The target was acyl-coenzyme A thioesterase THEM4 from Alicyclobacillaceae.

Target sequence: MGFDYCFACGKDNPHGLHMHFERDGDGVVCHFQTQEHHIGWPNVQHGGITCTLLDEASAYVPFFMGLVTVTAELNISFKKPVHVGERLRVWARPTKVSSRLLVVEAAVEGEDGELKASSTAKMMVLSAEKQKQLGMEGLEAKR

Starting minibinder sequence: GRVEVEVVTERNAYVVIYGRDPRGRQVAVAEFDIDAGVPVRAAYPERYTEVTVVARYGDRGDDPDQPYRGEDTRIIDRDRLNR

Backbone model:
Amino acid sequence: MGFDYCFACGKDNPHGLHMHFERDGDGVVCHFQTQEHHIGWPNVQHGGITCTLLDEASAYVPFFMGLVTVTAELNISFKKPVHVGERLRVWARPTKVSSRLLVVEAAVEGEDGELKASSTAKMMVLSAEKQKQLGMEGLEAKR
Amino acid sequence: GRVEVEVVTERNAYVVIYGRDPRGRQVAVAEFDIDAGVPVRAAYPERYTEVTVVARYGDRGDDPDQPYRGEDTRIIDRDRLNR
Repeated sequence: MGFDYCFACGKDNPHGLHMHFERDGDGVVCHFQTQEHHIGWPNVQHGGITCTLLDEASAYVPFFMGLVTVTAELNISFKKPVHVGERLRVWARPTKVSSRLLVVEAAVEGEDGELKASSTAKMMVLSAEKQKQLGMEGLEAKR
Repeated sequence: GRVEVEVVTERNAYVVIYGRDPRGRQVAVAEFDIDAGVPVRAAYPERYTEVTVVARYGDRGDDPDQPYRGEDTRIIDRDRLNR
């Protein structure tokens, strides 16, 4: 998150998902296409990849607000499988906002708007002191 | 104007008073630490007719990265209750 080697959005990670997020109202949106190397069962995206999509989208909401957060909870509901080659719309938006915690809902949808998975996340805002303790100083949205 | 409320909790907590914005999102309109048994007076803009008061335990400013340990929630609906 906000790091060029991030598995989800890092441009320099050769094994990463290379997600790109844009602001969309008070939330965020990313368009993602499942690749063959993202599978779990034959022709089906691994559920862990779907979890990563939801977690990263959820983190980008506070990130675009200039906040450094960690995911404290991520509750996911899987509705339908994602097949190799599907183009997905991944979005997130805040439902509760405070200075120390955001509650963020997110979803992965197919091209036709079909809901593949949804989530609710609690994103805890890190103090400057905690960022220093965790080696995360200076990691803020610059895009 | 503003509406004043008094909040007291049985445990040390971080308290957030949420108001609902026009898009339906809950946004903090007041936030503060509270010591167990010590009342705190807080205020929120009068335009909010329903607010949610949330006390989060284990989420005080002295350790904001600790796992969430529970919360109490109270809804205040002034349209149905006299102040």

All structures and binding outcomes described here were computed predictions, not measurements.

The first step, E31->H, replaced a glutamate on binder strand 3 that lay against target S98 and S99 and hydrogen-bonded to both the side chain and backbone of S99. Predicted binding was reduced, and the starting design was kept. The variant could not be placed reliably on the target. A histidine ring probably could not reproduce the hydrogen bonds accepted by the carboxylate.

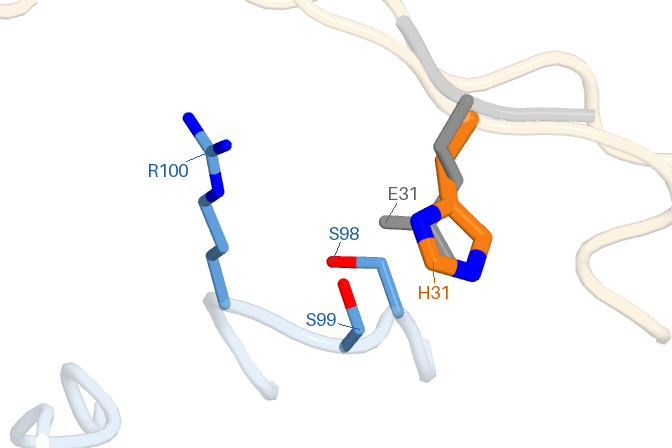
E31->H overlaid on the earlier pose near target S98, S99 and R100, with the old side chain in gray, the new one in orange and target residues in blue. In every panel, a dashed line is a polar contact in that particular model; a bond that most other predictions lack is treated as absent in the text.

On the same strand, A28->V altered a residue that paired its backbone with target V97 and rested against S98. Computed binding went down, and no dependable bound arrangement emerged. Backbone pairing holds two chains close together, so there may have been too little room for a branched side chain.

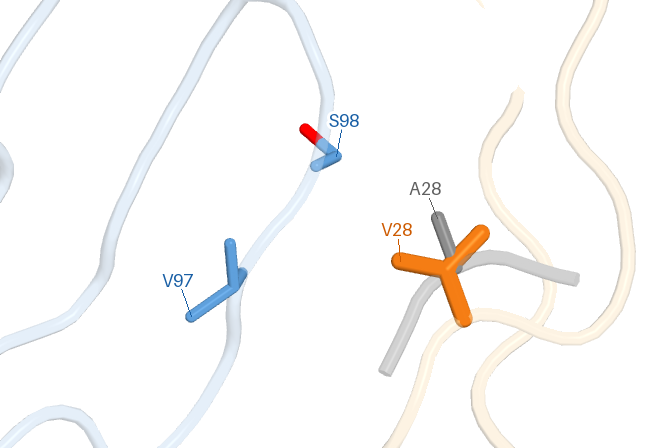
Binder swap A28->V beside target V97 and S98.

Q26->N shortened a strand 3 residue whose backbone hydrogen-bonded to target T95 and V97 and which also touched K96. The swap was predicted to destabilize the complex, and the binder's position became uncertain. Asparagine keeps the amide but has less reach and suits strands less well, and either difference could have weakened the pairing.

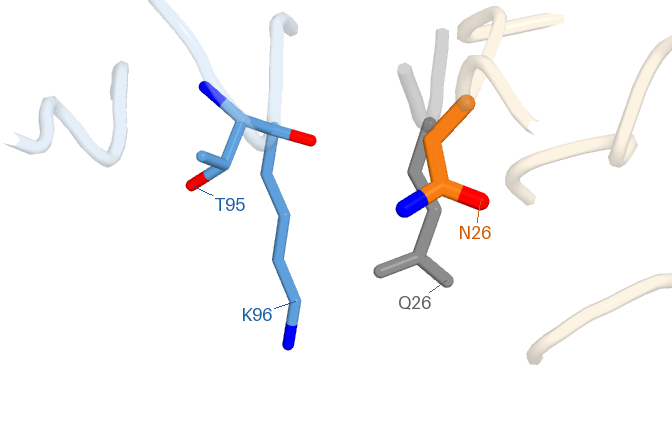
Q26->N superimposed on the earlier pose, with target T95 and K96.

On binder strand 2, Y14->R replaced a tyrosine that hydrogen-bonded to target S99 and lay against R100. This variant was expected to be a weaker binder than the starting design. It had no well-defined binding mode, plausibly because the aromatic contact was gone and a positive charge now faced the target arginine.

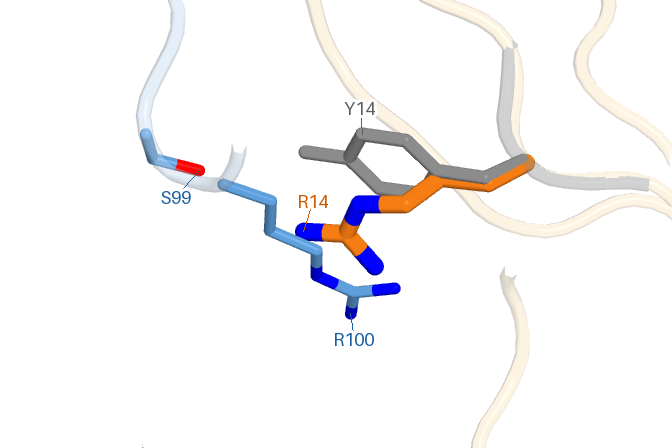
Y14->R overlaid on the earlier pose, with target S99 and R100.

R56->Y exchanged an arginine on binder strand 5 that contacted target L101. Predicted binding was greatly improved, and the variant became the best design so far. The tyrosine also sat against L101, and its ring was probably a better partner for leucine than a flexible, charged chain. Elsewhere, binder Q26 gained a hydrogen bond to target K96, binder R60 formed a backbone hydrogen bond with target R100, and binder P67 met target A72. Binder E31 lost its packing against target S99 but kept its hydrogen bonds. Some of the gain may therefore have come from a resettling of the wider interface.

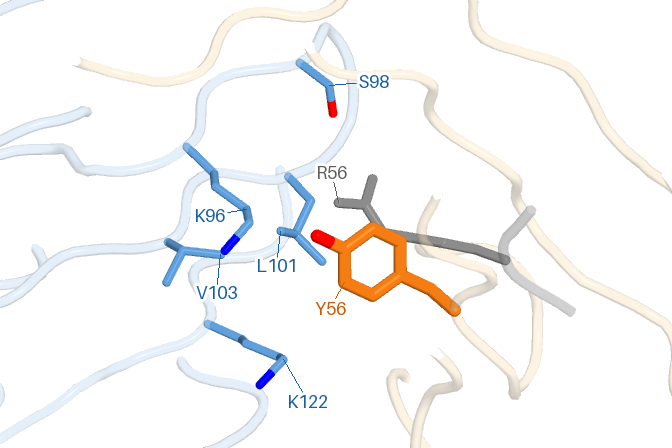
Binder swap R56->Y with target K96, S98, L101, V103 and K122.

With Y56 carried forward, V27->I enlarged a strand 3 residue that only grazed target V97. Predicted binding was essentially unchanged, and valine was retained. Isoleucine made fuller contact with V97, but this small hydrophobic addition apparently counted for little.

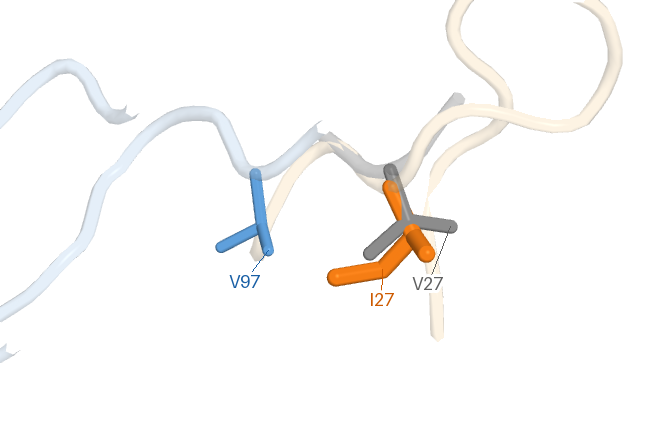
Binder swap V27->I next to target V97.

D59->L changed a binder loop residue that had no consistent target contact in the best design so far. Computed binding stayed about level, so the swap was not adopted. Leucine lay against target L101 and M124 and made a backbone hydrogen bond to R100, while binder E31 regained its packing with target S99. However, binder R60 lost its bond to target R100, and binder P67 left target A72 and M124. The gains and losses may have cancelled.

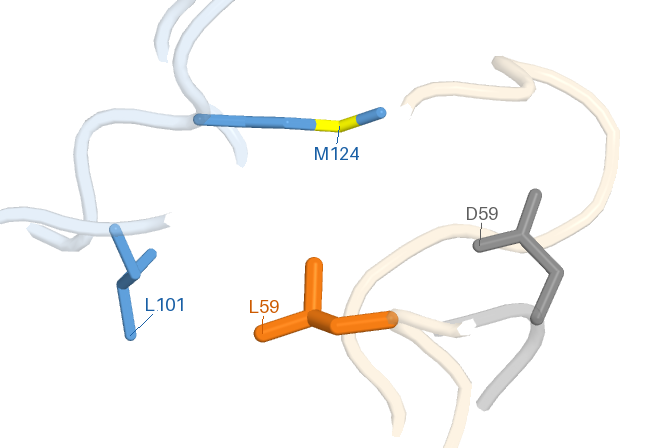
D59->L near target L101 and M124, with the earlier binder superimposed on the new pose.

In the same loop, G61->M added a side chain where glycine had only brushed target M124 and V125. The swap was predicted neither to boost nor to diminish binding appreciably, and glycine stayed. Methionine reached target L101 and M124, but the cost of ordering a flexible side chain may have offset that contact.

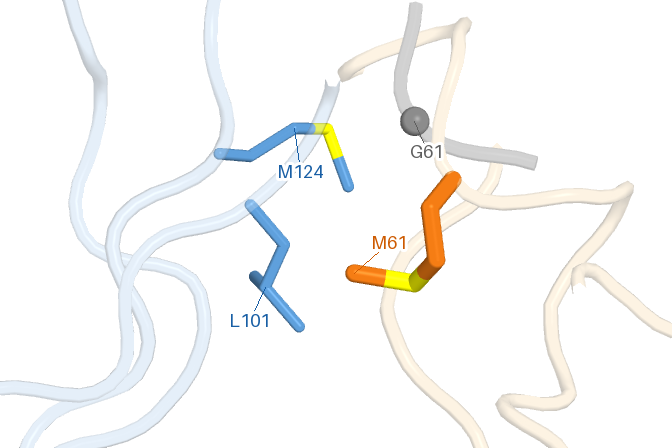
Binder swap G61->M with target L101 and M124.

Y14->T returned to the strand 2 tyrosine, which now hydrogen-bonded to target S98 and the backbone of R100 while still resting against that arginine. Computed binding fell sharply relative to the best design so far, and no reliable complex was obtained. Threonine has a hydroxyl but was probably too short to reach the same partners. Together with the arginine result, this suggested that the position depended on the tyrosine's ring, its far-reaching hydroxyl, or both.

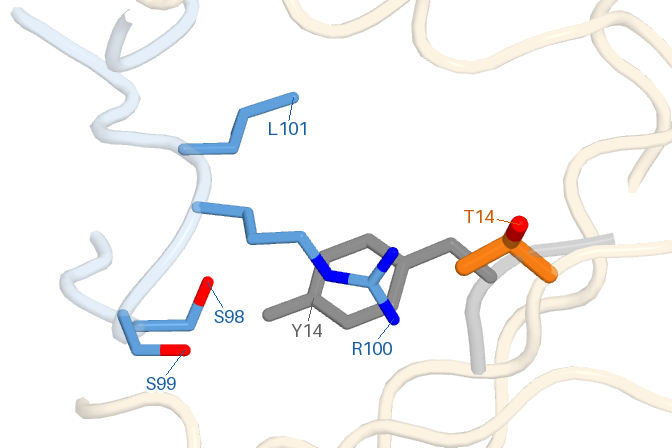
Y14->T laid over the earlier pose, with target S98, S99, R100 and L101.

A28->I replaced the binder alanine that paired with the backbone of target V97 and touched S98. It was predicted to destabilize the complex severely, and the binder's placement was left unresolved. As with valine, the likely cause was crowding by a branched side chain where the backbones needed to approach closely.

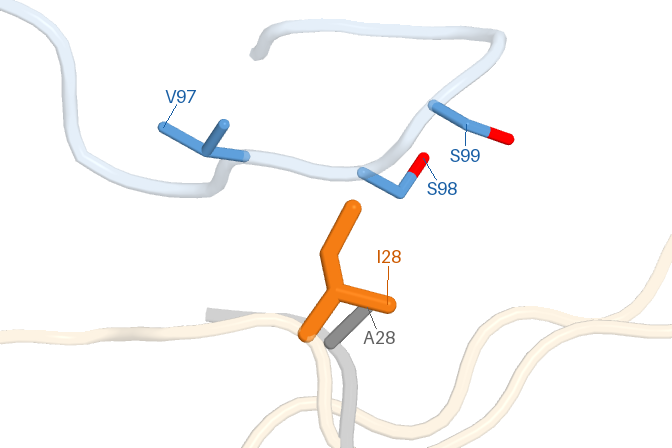
A28->I overlaid on the earlier pose, with target V97, S98 and S99.

The next step, E31->Y, exchanged the binder glutamate that hydrogen-bonded to the side chain and backbone of target S99. The variant was expected to be a much weaker binder, and it yielded no trustworthy bound structure. Neither histidine nor tyrosine had substituted for glutamate, which suggested that this target loop favored a carboxylate over a bulky polar ring.

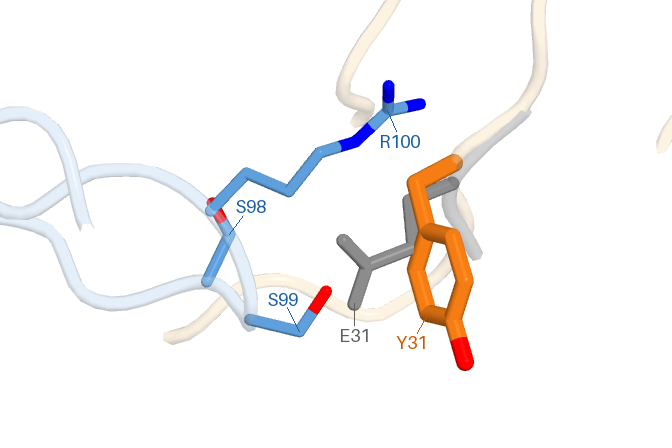
E31->Y superimposed on the earlier pose, with target S98, S99 and R100.

R25->I replaced an arginine on binder strand 3 that formed a salt bridge with target D26 and lay along P94, T95 and V97. Computed binding went up, and this variant, carrying both I25 and Y56, became the best design so far. Isoleucine contacted target D26 and P94, while binder R23 recovered a salt bridge to D26 that it had made in the starting design. One arginine may have been enough for that aspartate, leaving isoleucine, which favors strands, to steady the pairing segment and cover the proline.

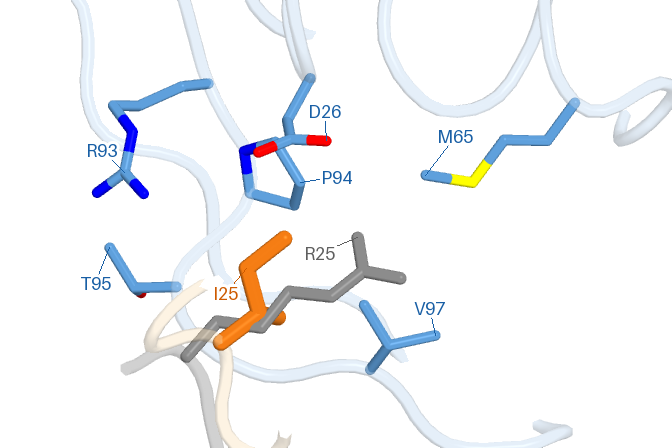
Binder swap R25->I among target D26, P94, T95 and V97.

On that background, P67->T altered a binder loop proline that sat against target A72 and M124. Predicted binding was about the same, and proline was kept. Threonine made only glancing contact with M124, which implied that the proline's packing contributed little.

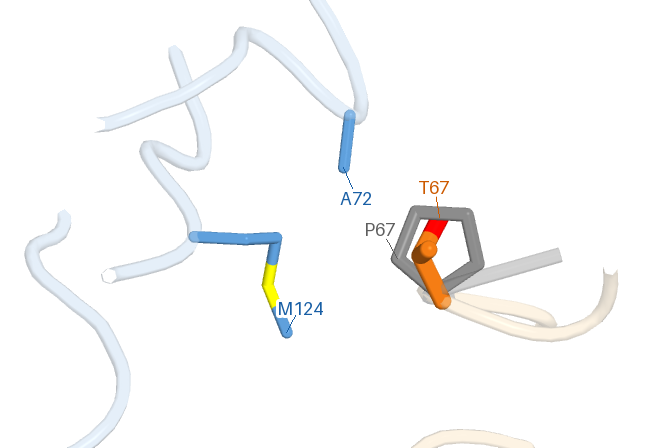
Binder swap P67->T with target A72 and M124.

V27->I was then tested with I25 present, the binder valine still only skimming target V97. Computed binding again held steady, and the swap was not carried forward. Isoleucine closed onto V97 as before, while binder P67 lost contact with target A72 and M124. In both backgrounds, extra bulk here seemed to be tolerated without benefit.

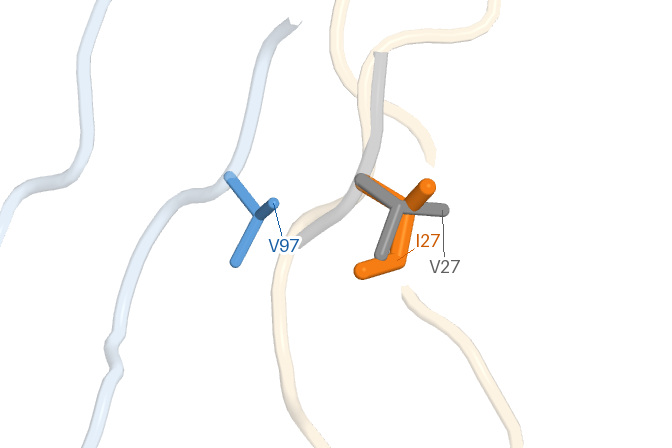
Binder swap V27->I beside target V97.

V16->L lengthened a residue on binder strand 2 that rested against target S98. The swap was predicted to diminish binding, so valine remained. Leucine still touched S98, binder Y56 gained contact with target K122, and binder P67 lost contact with target M124. These changes did not clearly explain the decline, although valine may have suited the strand and the available space better.

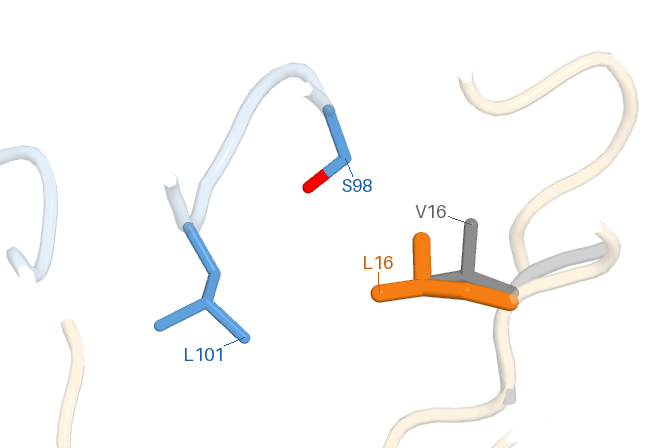
Binder swap V16->L with target S98 and L101.

P67->V put a branched hydrophobic residue in place of the loop proline contacting target A72 and M124. The variant was expected to bind about as well as the best design so far and was not retained. Valine made no lasting target contact, binder R60 lost its backbone hydrogen bond to target R100, and binder Y56 reached target K122. These loop contacts again appeared dispensable.

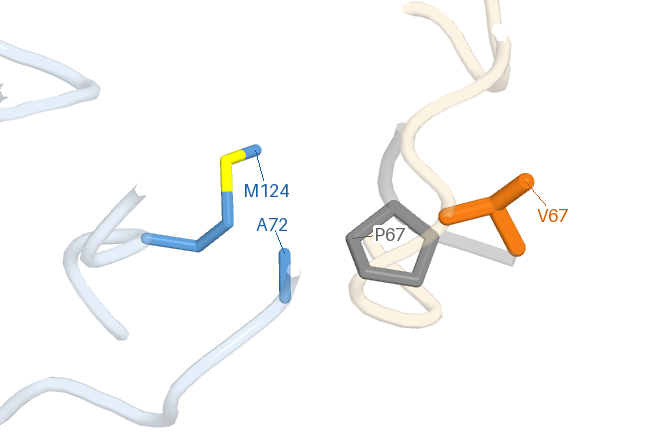
Binder swap P67->V near target A72 and M124.

P67->N placed a polar amide at the same site, where proline met target A72 and M124. Predicted binding was effectively unchanged, and proline stayed. Asparagine scarcely reached M124, and the bond between binder R60 and target R100 was lost. The similar outcomes for threonine, valine and asparagine suggested that this position had little side-chain preference.

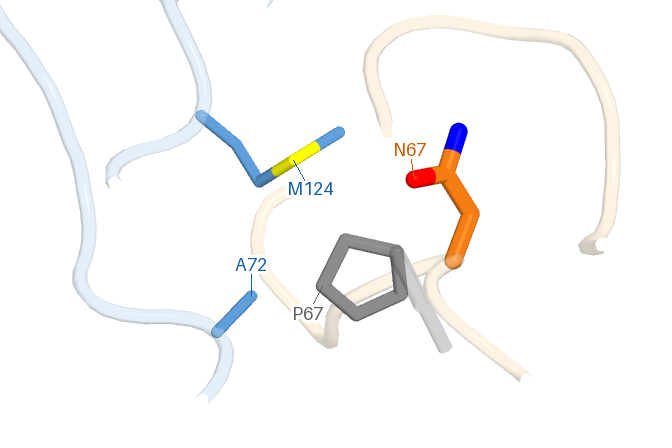
Binder swap P67->N alongside target A72 and M124.

The best design overall carried R25->I/R56->Y. Its interface was modelled with confidence, and its predicted binding was greatly improved over the start.

Final sequence: GRVEVEVVTERNAYVVIYGRDPRGIQVAVAEFDIDAGVPVRAAYPERYTEVTVVAYYGDRGDDPDQPYRGEDTRIIDRDRLNR

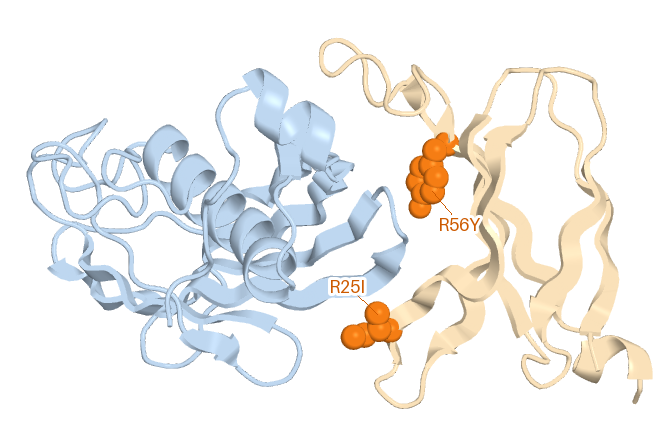
The whole final complex, with the target in pale blue, the binder in pale orange and the side chains changed by R25->I/R56->Y as orange spheres.

Taken together, the predictions favored a binder that paired a strand with target T95 to V97 and held the adjoining S98 to R100 loop with well-matched side chains. On the binder, this meant glutamine at 26 and a small alanine at 28 for the pairing, a carboxylate at 31 for target S99, tyrosine at 14 for target S98 and R100, and a compact valine at 16. Tyrosine at binder position 56, against target L101, gave the largest predicted gain, and isoleucine at 25, against target P94, added to it. The final model also had salt bridges from binder R23, D33 and E71 to target D26, R100 and K122, respectively, although those binder residues were never varied.

The predictions disfavored branched residues at binder position 28, rings at 31, arginine or threonine at 14, asparagine at 26 and leucine at 16. Added hydrophobic contact at 27, 59 or 61 brought no computed benefit, and position 67 tolerated every replacement tried.